# Substitutions in a minibinder against an Adhaeribacter KTSC domain

The target is a KTSC domain-containing protein from Adhaeribacter, possibly just one domain of it. The site of interest comprises a β-strand, its neighbouring loops and nearby helical residues.

Target sequence: MNRKYLQSSNVSAVRYQPFTGLLEIAFHDGQVYQYFKVPAKLYSDMMHASSHGNFFNYNIRRQFTYRKLG

Starting binder, 88 residues: SVTIRYSASVRRTDSGQWELKLIARMRDDDTGEEIPDIQVFLLDSRDALKAEIRKKLAESGANVDVMSDEEREPRKAFLERLRGVLSQ

The two are predicted to dock like this:
């Protein structure tokens, strides 16, 4: 089984609340995660990155607490 | 009382997707505190972009008749902005 195939979903939507640092990120496969206390600069850097998913994986996924919504 | 301001923008990303960015800013008129809420959608085609905008228009327009007066004008402005994006 190709693990990369299961991880190949691109970011489909992002919701961000700068006051709280709440970053909600949705992927095309339907999975949704909420990351907490994400700085506004980091959110801005992700949205200007050439690959939102790669930026998220390298800079956010393991750096902040989160919960999975779906 | 609370003032709500909306903005919407569209751009092409470097990867060739359409980025639809929606911002709602709630301001407490007494304290001046502003709480922004930013939504971004990444769409693979112009048709998908238009479909998302039509979905937002339907969602946002569904409650206009039951809204308080202070919410109605900002919501109308937001809907006009979305319709403007569809025309581009």
């Amino acid at each position: 089984m190709n693990r990369k195939y299961l991880q190949s979903s691109n970011v489909s939507a992002v919701r961000y609340q700068p006051f709280t640092g709440l970053l909600e990120i949705a992927f095309h496969d339907g999975q949704v995660y909420q990351y907490f206390k994400v700085p506004a600069k980091l959110y801005s850097d992700m949205m200007h990155a050439s690959s939102h998913g790669n930026f998220f994986n390298y800079n956010i996924r393991r750096q902040f607490t989160y919960r999975k919504l779906g | 009382s609370v003032t709500i301001r909306y903005s919407a923008s569209v751009r092409r990303t470097d990867s060739g997707q359409w980025e639809l960015k929606l911002i709602a800013r709630m301001r407490d008129d007494d304290t001046g505190e502003e709480i922004p809420d930013i939504q971004v959608f990444l769409l693979d085609s112009r048709d998908a972009l238009k479909a998302e905008i039509r979905k937002k228009l339907a969602e946002s327009g569904a409650n206009v008749d039951v809204m308080s007066d202070e919410e109605r004008e900002p919501r109308k402005a937001f809907l006009e902005r979305l319709r403007g994006v569809l025309s581009q």

All structures here are computed, and the effect of each substitution is inferred from the predicted interface rather than measured. Each variant is compared with the parent sequence, the best design up to that point.

## p.Pro36Tyr

What happens when tyrosine replaces Pro36 in the binder's third strand? The starting design has no reliable placement on the target, so the proline has no contacts to report. The substitution is expected to hurt and is dropped. Placement remains uncertain, leaving the result unexplained.

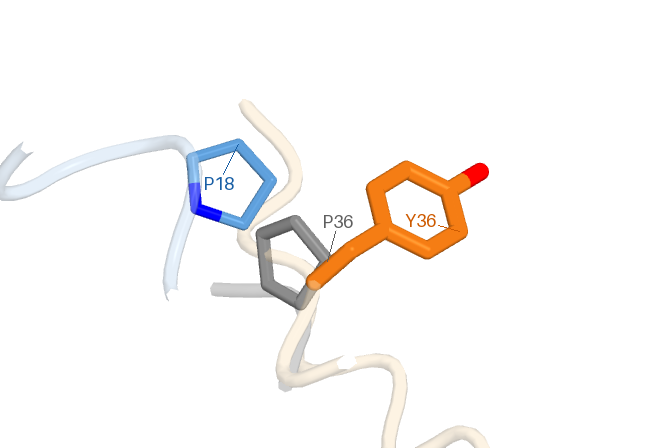
The p.Pro36Tyr substitution beside target Pro18, with the old side chain gray, the new one orange and target residues blue. These views use one predicted model apiece and draw its polar contacts as dashes; the text follows the consensus of the predictions, so the two can differ.

## p.Leu42Phe

How does phenylalanine compare with Leu42, further along that strand? The leucine likewise has no dependable contacts. This substitution is predicted to improve binding greatly, and the variant becomes the parent sequence. Phe42 rests against target Val11, Met47 and His52, while its backbone hydrogen-bonds to that of target Ser12. The broad ring probably fills the space between loop and helix, anchoring the strand.

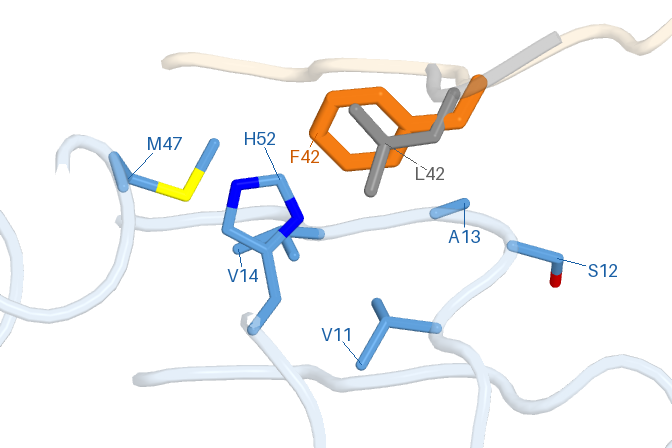
The p.Leu42Phe substitution with target Val11, Ser12, Met47 and His52.

## p.Val40Leu

What does leucine do in place of binder Val40? The valine shares a backbone hydrogen bond with target Val14 and touches target Met47. Leucine is expected to hurt badly and is not kept. The binder loses its defined placement, perhaps because the longer side chain crowds the paired strands.

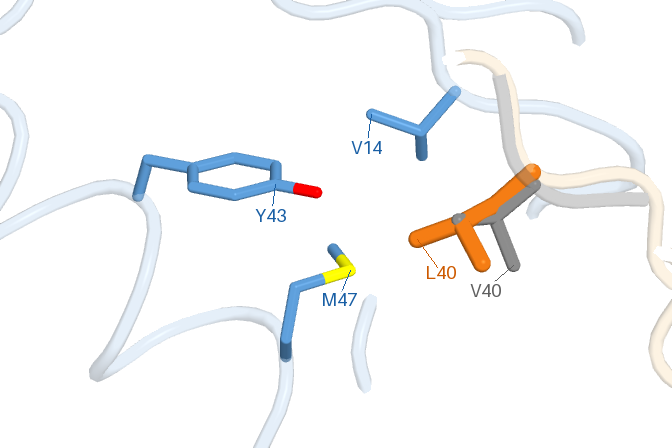
The p.Val40Leu substitution with target Val14, Tyr43 and Met47.

## p.Val40Ile

And isoleucine, where Val40 meets target Val14 and Met47? It is predicted to impair binding, though less severely, so valine stays. Both contacts survive. Isoleucine shares valine's strand-friendly β-branching, which may soften the cost of an extra carbon.

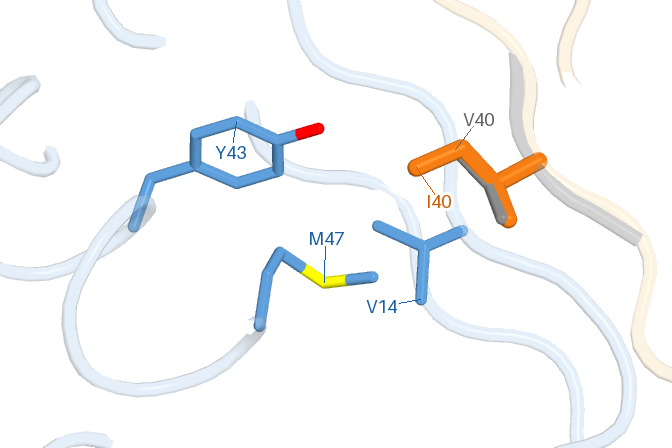
The p.Val40Ile substitution with target Val14, Tyr43 and Met47.

## p.Gln39Met

What if binder Gln39, which lies against target Arg15, becomes methionine? Predicted binding is essentially unchanged, and glutamine stays. Methionine touches the same arginine, suggesting that this contact does not need the amide.

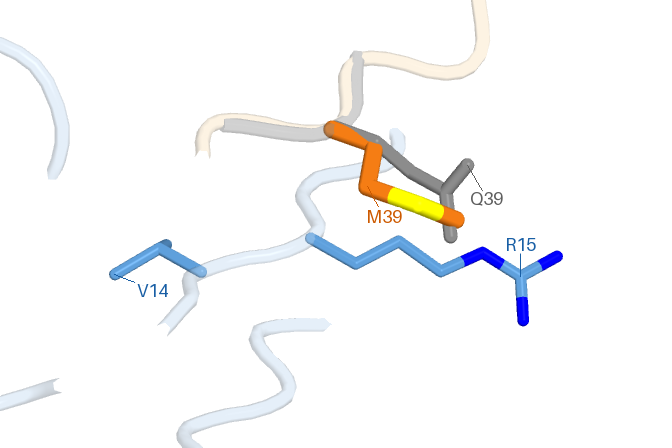
The p.Gln39Met substitution with target Val14 and Arg15.

## p.Ile35Val

What comes of shortening binder Ile35, which contacts target Phe19, to valine? The substitution is expected neither to help nor to hurt and is not adopted. Valine still reaches the ring, so the extra carbon seems dispensable.

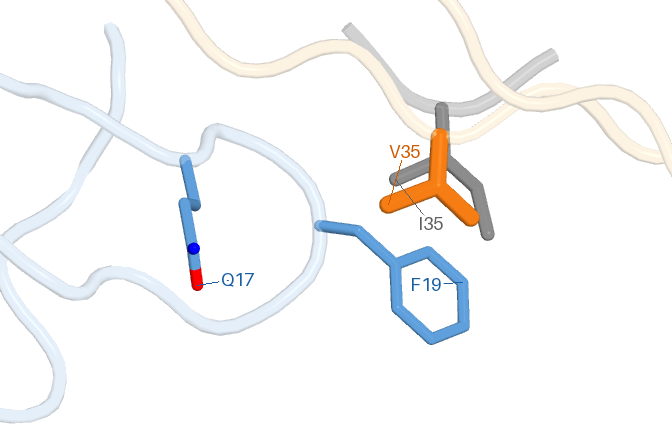
The p.Ile35Val substitution with target Gln17 and Phe19.

## p.Phe41Asp

How does aspartate fare in place of binder Phe41, which covers target Ala13? It is predicted to impair binding sharply, and phenylalanine remains. No reliable complex emerges. A short, charged side chain probably gives up the nonpolar contact, and aspartate also tends to suit strands poorly.

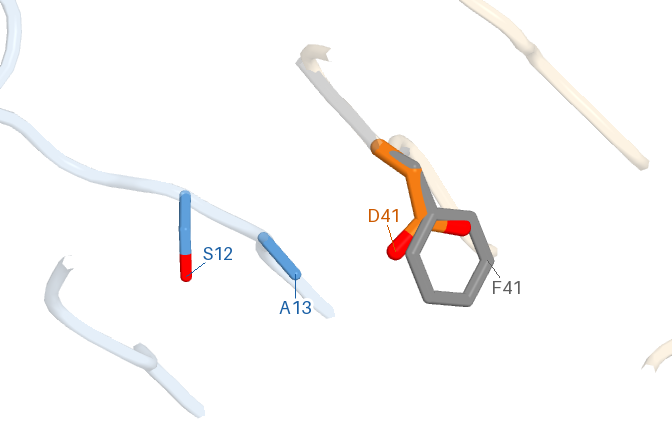
The p.Phe41Asp variant laid onto the parent's pose, with target Ser12 and Ala13.

## p.Phe42Ile

What does isoleucine do at binder position 42, where phenylalanine touches target Val11, Met47 and His52 and pairs with Ser12? It is expected to hurt greatly and is discarded. The binder shifts, keeping the other contacts but losing target Met47. A smaller, branched side chain apparently cannot span the patch as the ring does.

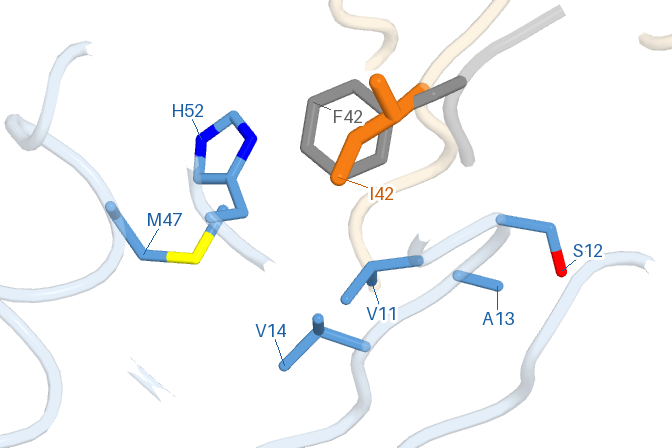
The p.Phe42Ile substitution with target Val11, Ser12, Met47 and His52.

## p.Val40Phe

What about phenylalanine for Val40, the binder's contact with target Val14 and Met47? A large impairment of binding is predicted, so valine is retained. The variant cannot be placed with confidence, which is consistent with too little room for a ring.

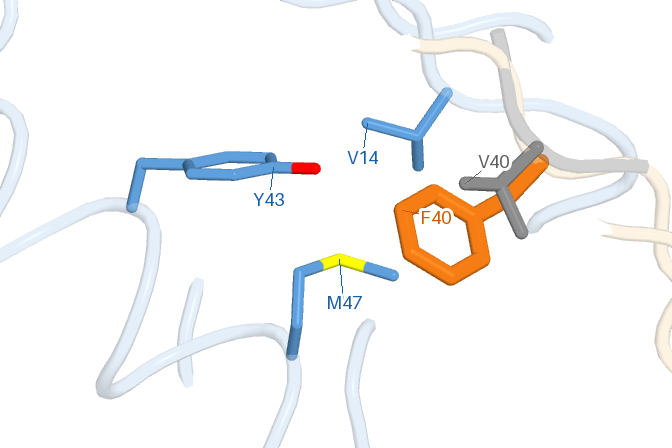
The p.Val40Phe substitution with target Val14, Tyr43 and Met47.

## p.Asp44Ser

What follows when serine replaces Asp44, a binder loop residue that grazes target His28? Little change in binding is expected, and the parent sequence stands. Serine makes no consistent target contact, so the original touch probably contributes little.

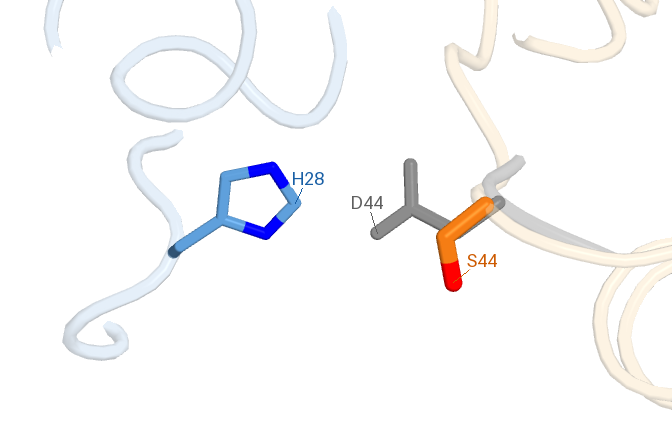
The p.Asp44Ser substitution with target His28.

## p.Ile38Leu

How does leucine compare with its isomer at binder Ile38, whose backbone hydrogen-bonds to that of target Tyr16? The swap is predicted to impair binding severely and is not kept. The binder no longer docks convincingly. Since size is unchanged, the likely cause is shape: β-branching may steady the strand or fit the adjacent surface better.

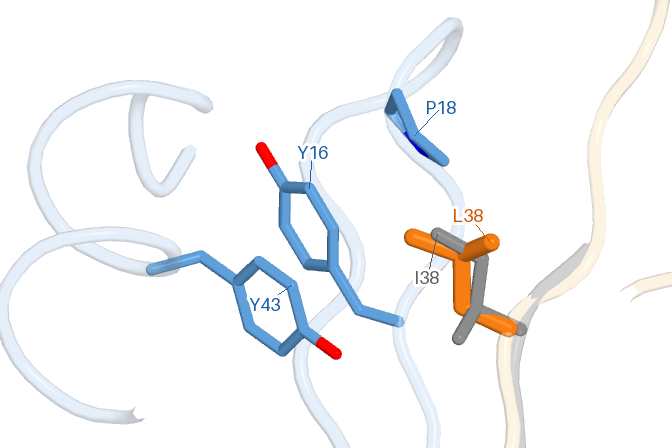
The p.Ile38Leu substitution with target Tyr16, Pro18 and Tyr43.

## p.Phe42His

What if histidine replaces binder Phe42 against target Val11, Ser12, Met47 and His52? This is expected to hurt, so phenylalanine stays. The binder adopts a different pose in which His42 has no lasting target contact. A smaller, polar ring seems ill suited to this largely nonpolar patch.

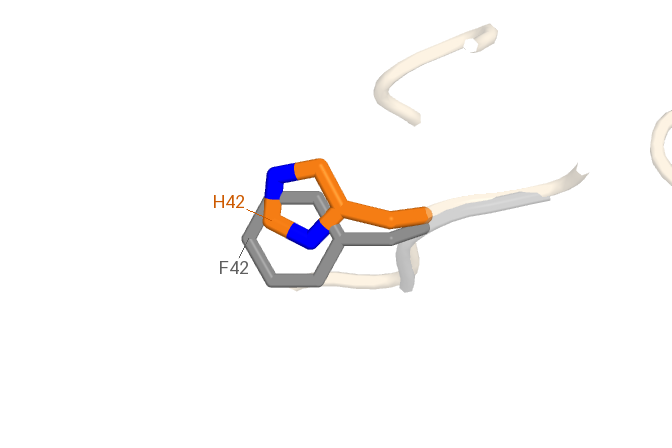
The p.Phe42His substitution, with the parent laid onto the variant's pose and no target residue near enough to draw.

## p.Asp37Ile

What is the effect of isoleucine at binder Asp37, which forms a salt bridge with target Arg15? The prediction is impaired binding, and aspartate is retained. Isoleucine still leans on the arginine, but that packing presumably cannot replace the attraction of opposite charges.

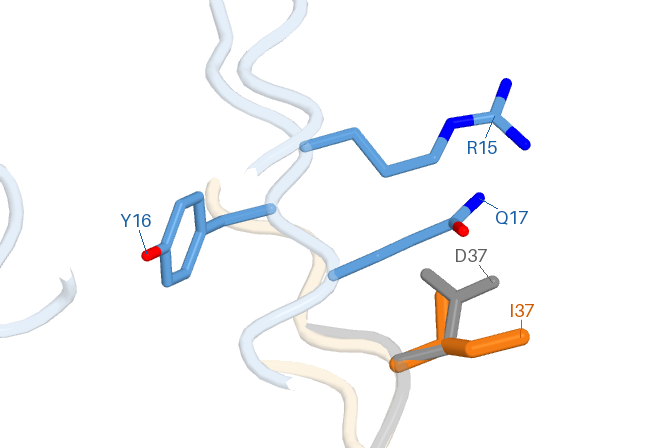
The p.Asp37Ile substitution with target Arg15, Tyr16 and Gln17.

## p.Ala8Leu

What does leucine do at Ala8, which sits in the binder's first strand without a regular target contact? It is expected to help and joins the parent sequence. Leu8 has no regular target contact either, so the interface does not explain the gain. Better packing within the binder is one possibility.

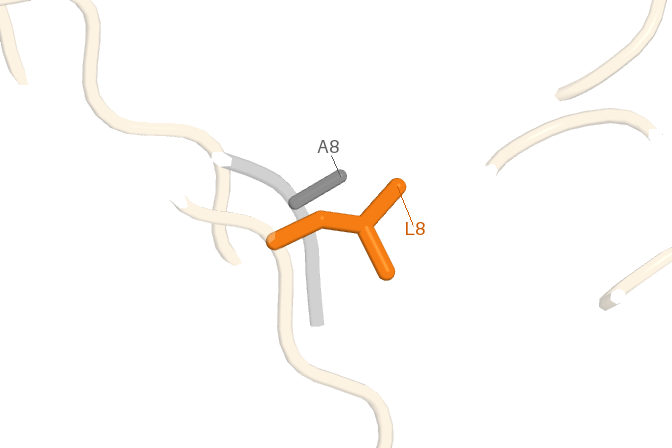
The p.Ala8Leu substitution, with no target residue near enough to draw.

## p.Val40Met

How does flexible methionine fare where binder Val40 meets target Val14 and Met47? It is predicted to impair binding heavily and is set aside. The complex becomes uncertain, suggesting that flexibility cannot make up for added length and lost β-branching.

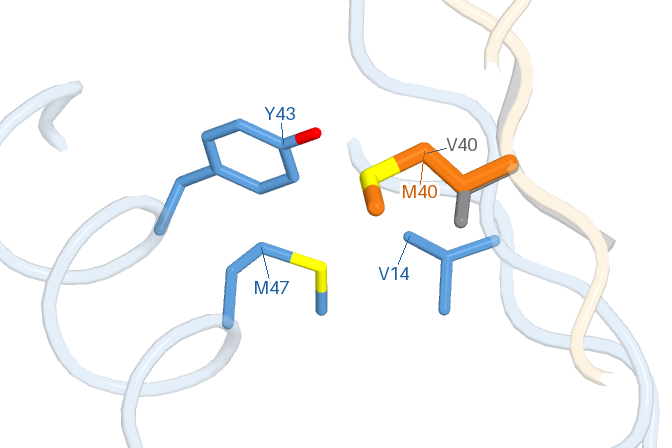
The p.Val40Met substitution with target Val14, Tyr43 and Met47.

## p.Pro36Val

What about valine for binder Pro36, which in the parent sequence touches target Pro18? Binding is predicted to improve, and the substitution is carried forward. Val36 touches the same residue. Valine may favor a more regular strand while staying compact, unlike the tyrosine tried in the starting design.

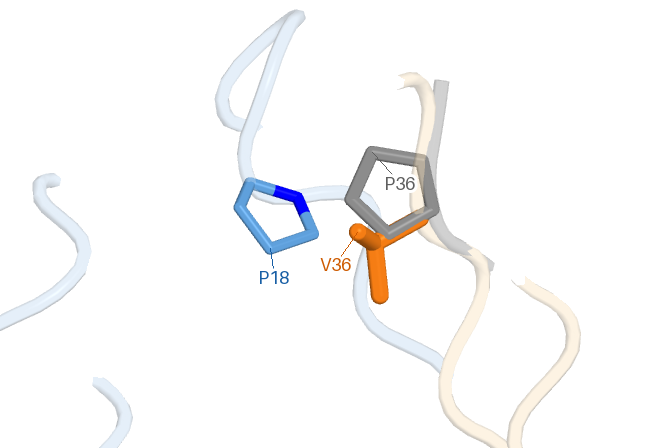
The p.Pro36Val substitution with target Pro18.

## p.Phe42Tyr

What happens when a hydroxyl is added to binder Phe42, amid target Val11, Ser12, Met47 and His52? Tyrosine is expected to hurt and is not adopted. It keeps the backbone bond to target Ser12, lies against Ser12 and His52, and hydrogen-bonds to the latter, while binder Asp37 gains contact with target Gln17. However, target Val11 and Met47 are no longer in touch with the ring. Accommodating the hydroxyl probably costs more in nonpolar packing than the new bond returns.

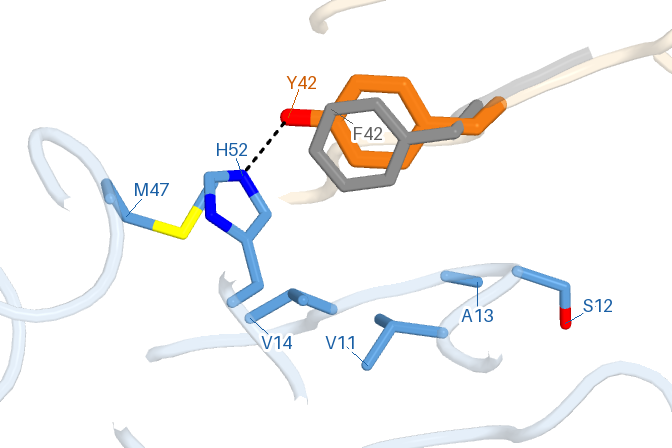
The p.Phe42Tyr substitution with target Val11, Ser12, Met47 and His52.

## The design with p.Ala8Leu, p.Pro36Val and p.Leu42Phe

The best design overall carries these three substitutions. Its interface is confidently modelled, and it is predicted to bind far better than the starting design.

Final sequence: SVTIRYSLSVRRTDSGQWELKLIARMRDDDTGEEIVDIQVFFLDSRDALKAEIRKKLAESGANVDVMSDEEREPRKAFLERLRGVLSQ

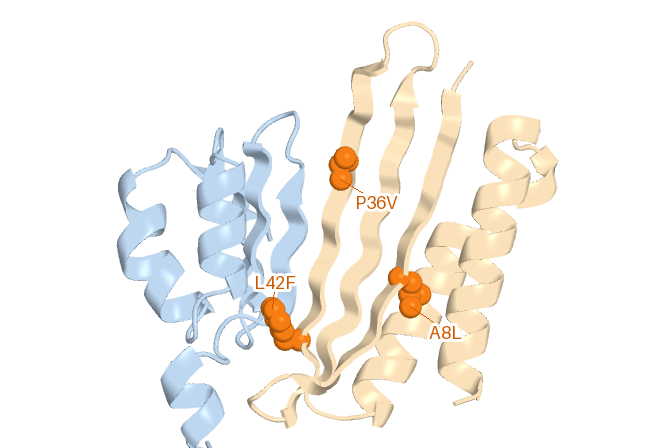
The whole final complex, with the target pale blue, the binder pale orange and the side chains of binder Leu8, Val36 and Phe42 as orange spheres.

What does this target want from a binder? The predictions favor a strand that pairs with the target's own, with backbone hydrogen bonds from binder Ile38, Val40 and Phe42 to target Tyr16, Val14 and Ser12, respectively. Their side chains appear to need a close fit: β-branched isoleucine at 38 against target Tyr43, small valine at 40 against target Met47, and a nonpolar aromatic ring at 42 across target Val11, Met47 and His52.

Around this core, they favor compact valine at 36 by target Pro18, a negative charge at 37 for target Arg15, and phenylalanine at 41 over target Ala13. Leucine at 8 is expected to help indirectly, while binder positions 35, 39 and 44 tolerate the one alternative tried at each.

The predictions argue against enlarging binder Val40, moving the branch at 38, placing tyrosine at 36 or aspartate at 41, removing the charge at 37, and using an aliphatic side chain or a more polar ring at 42.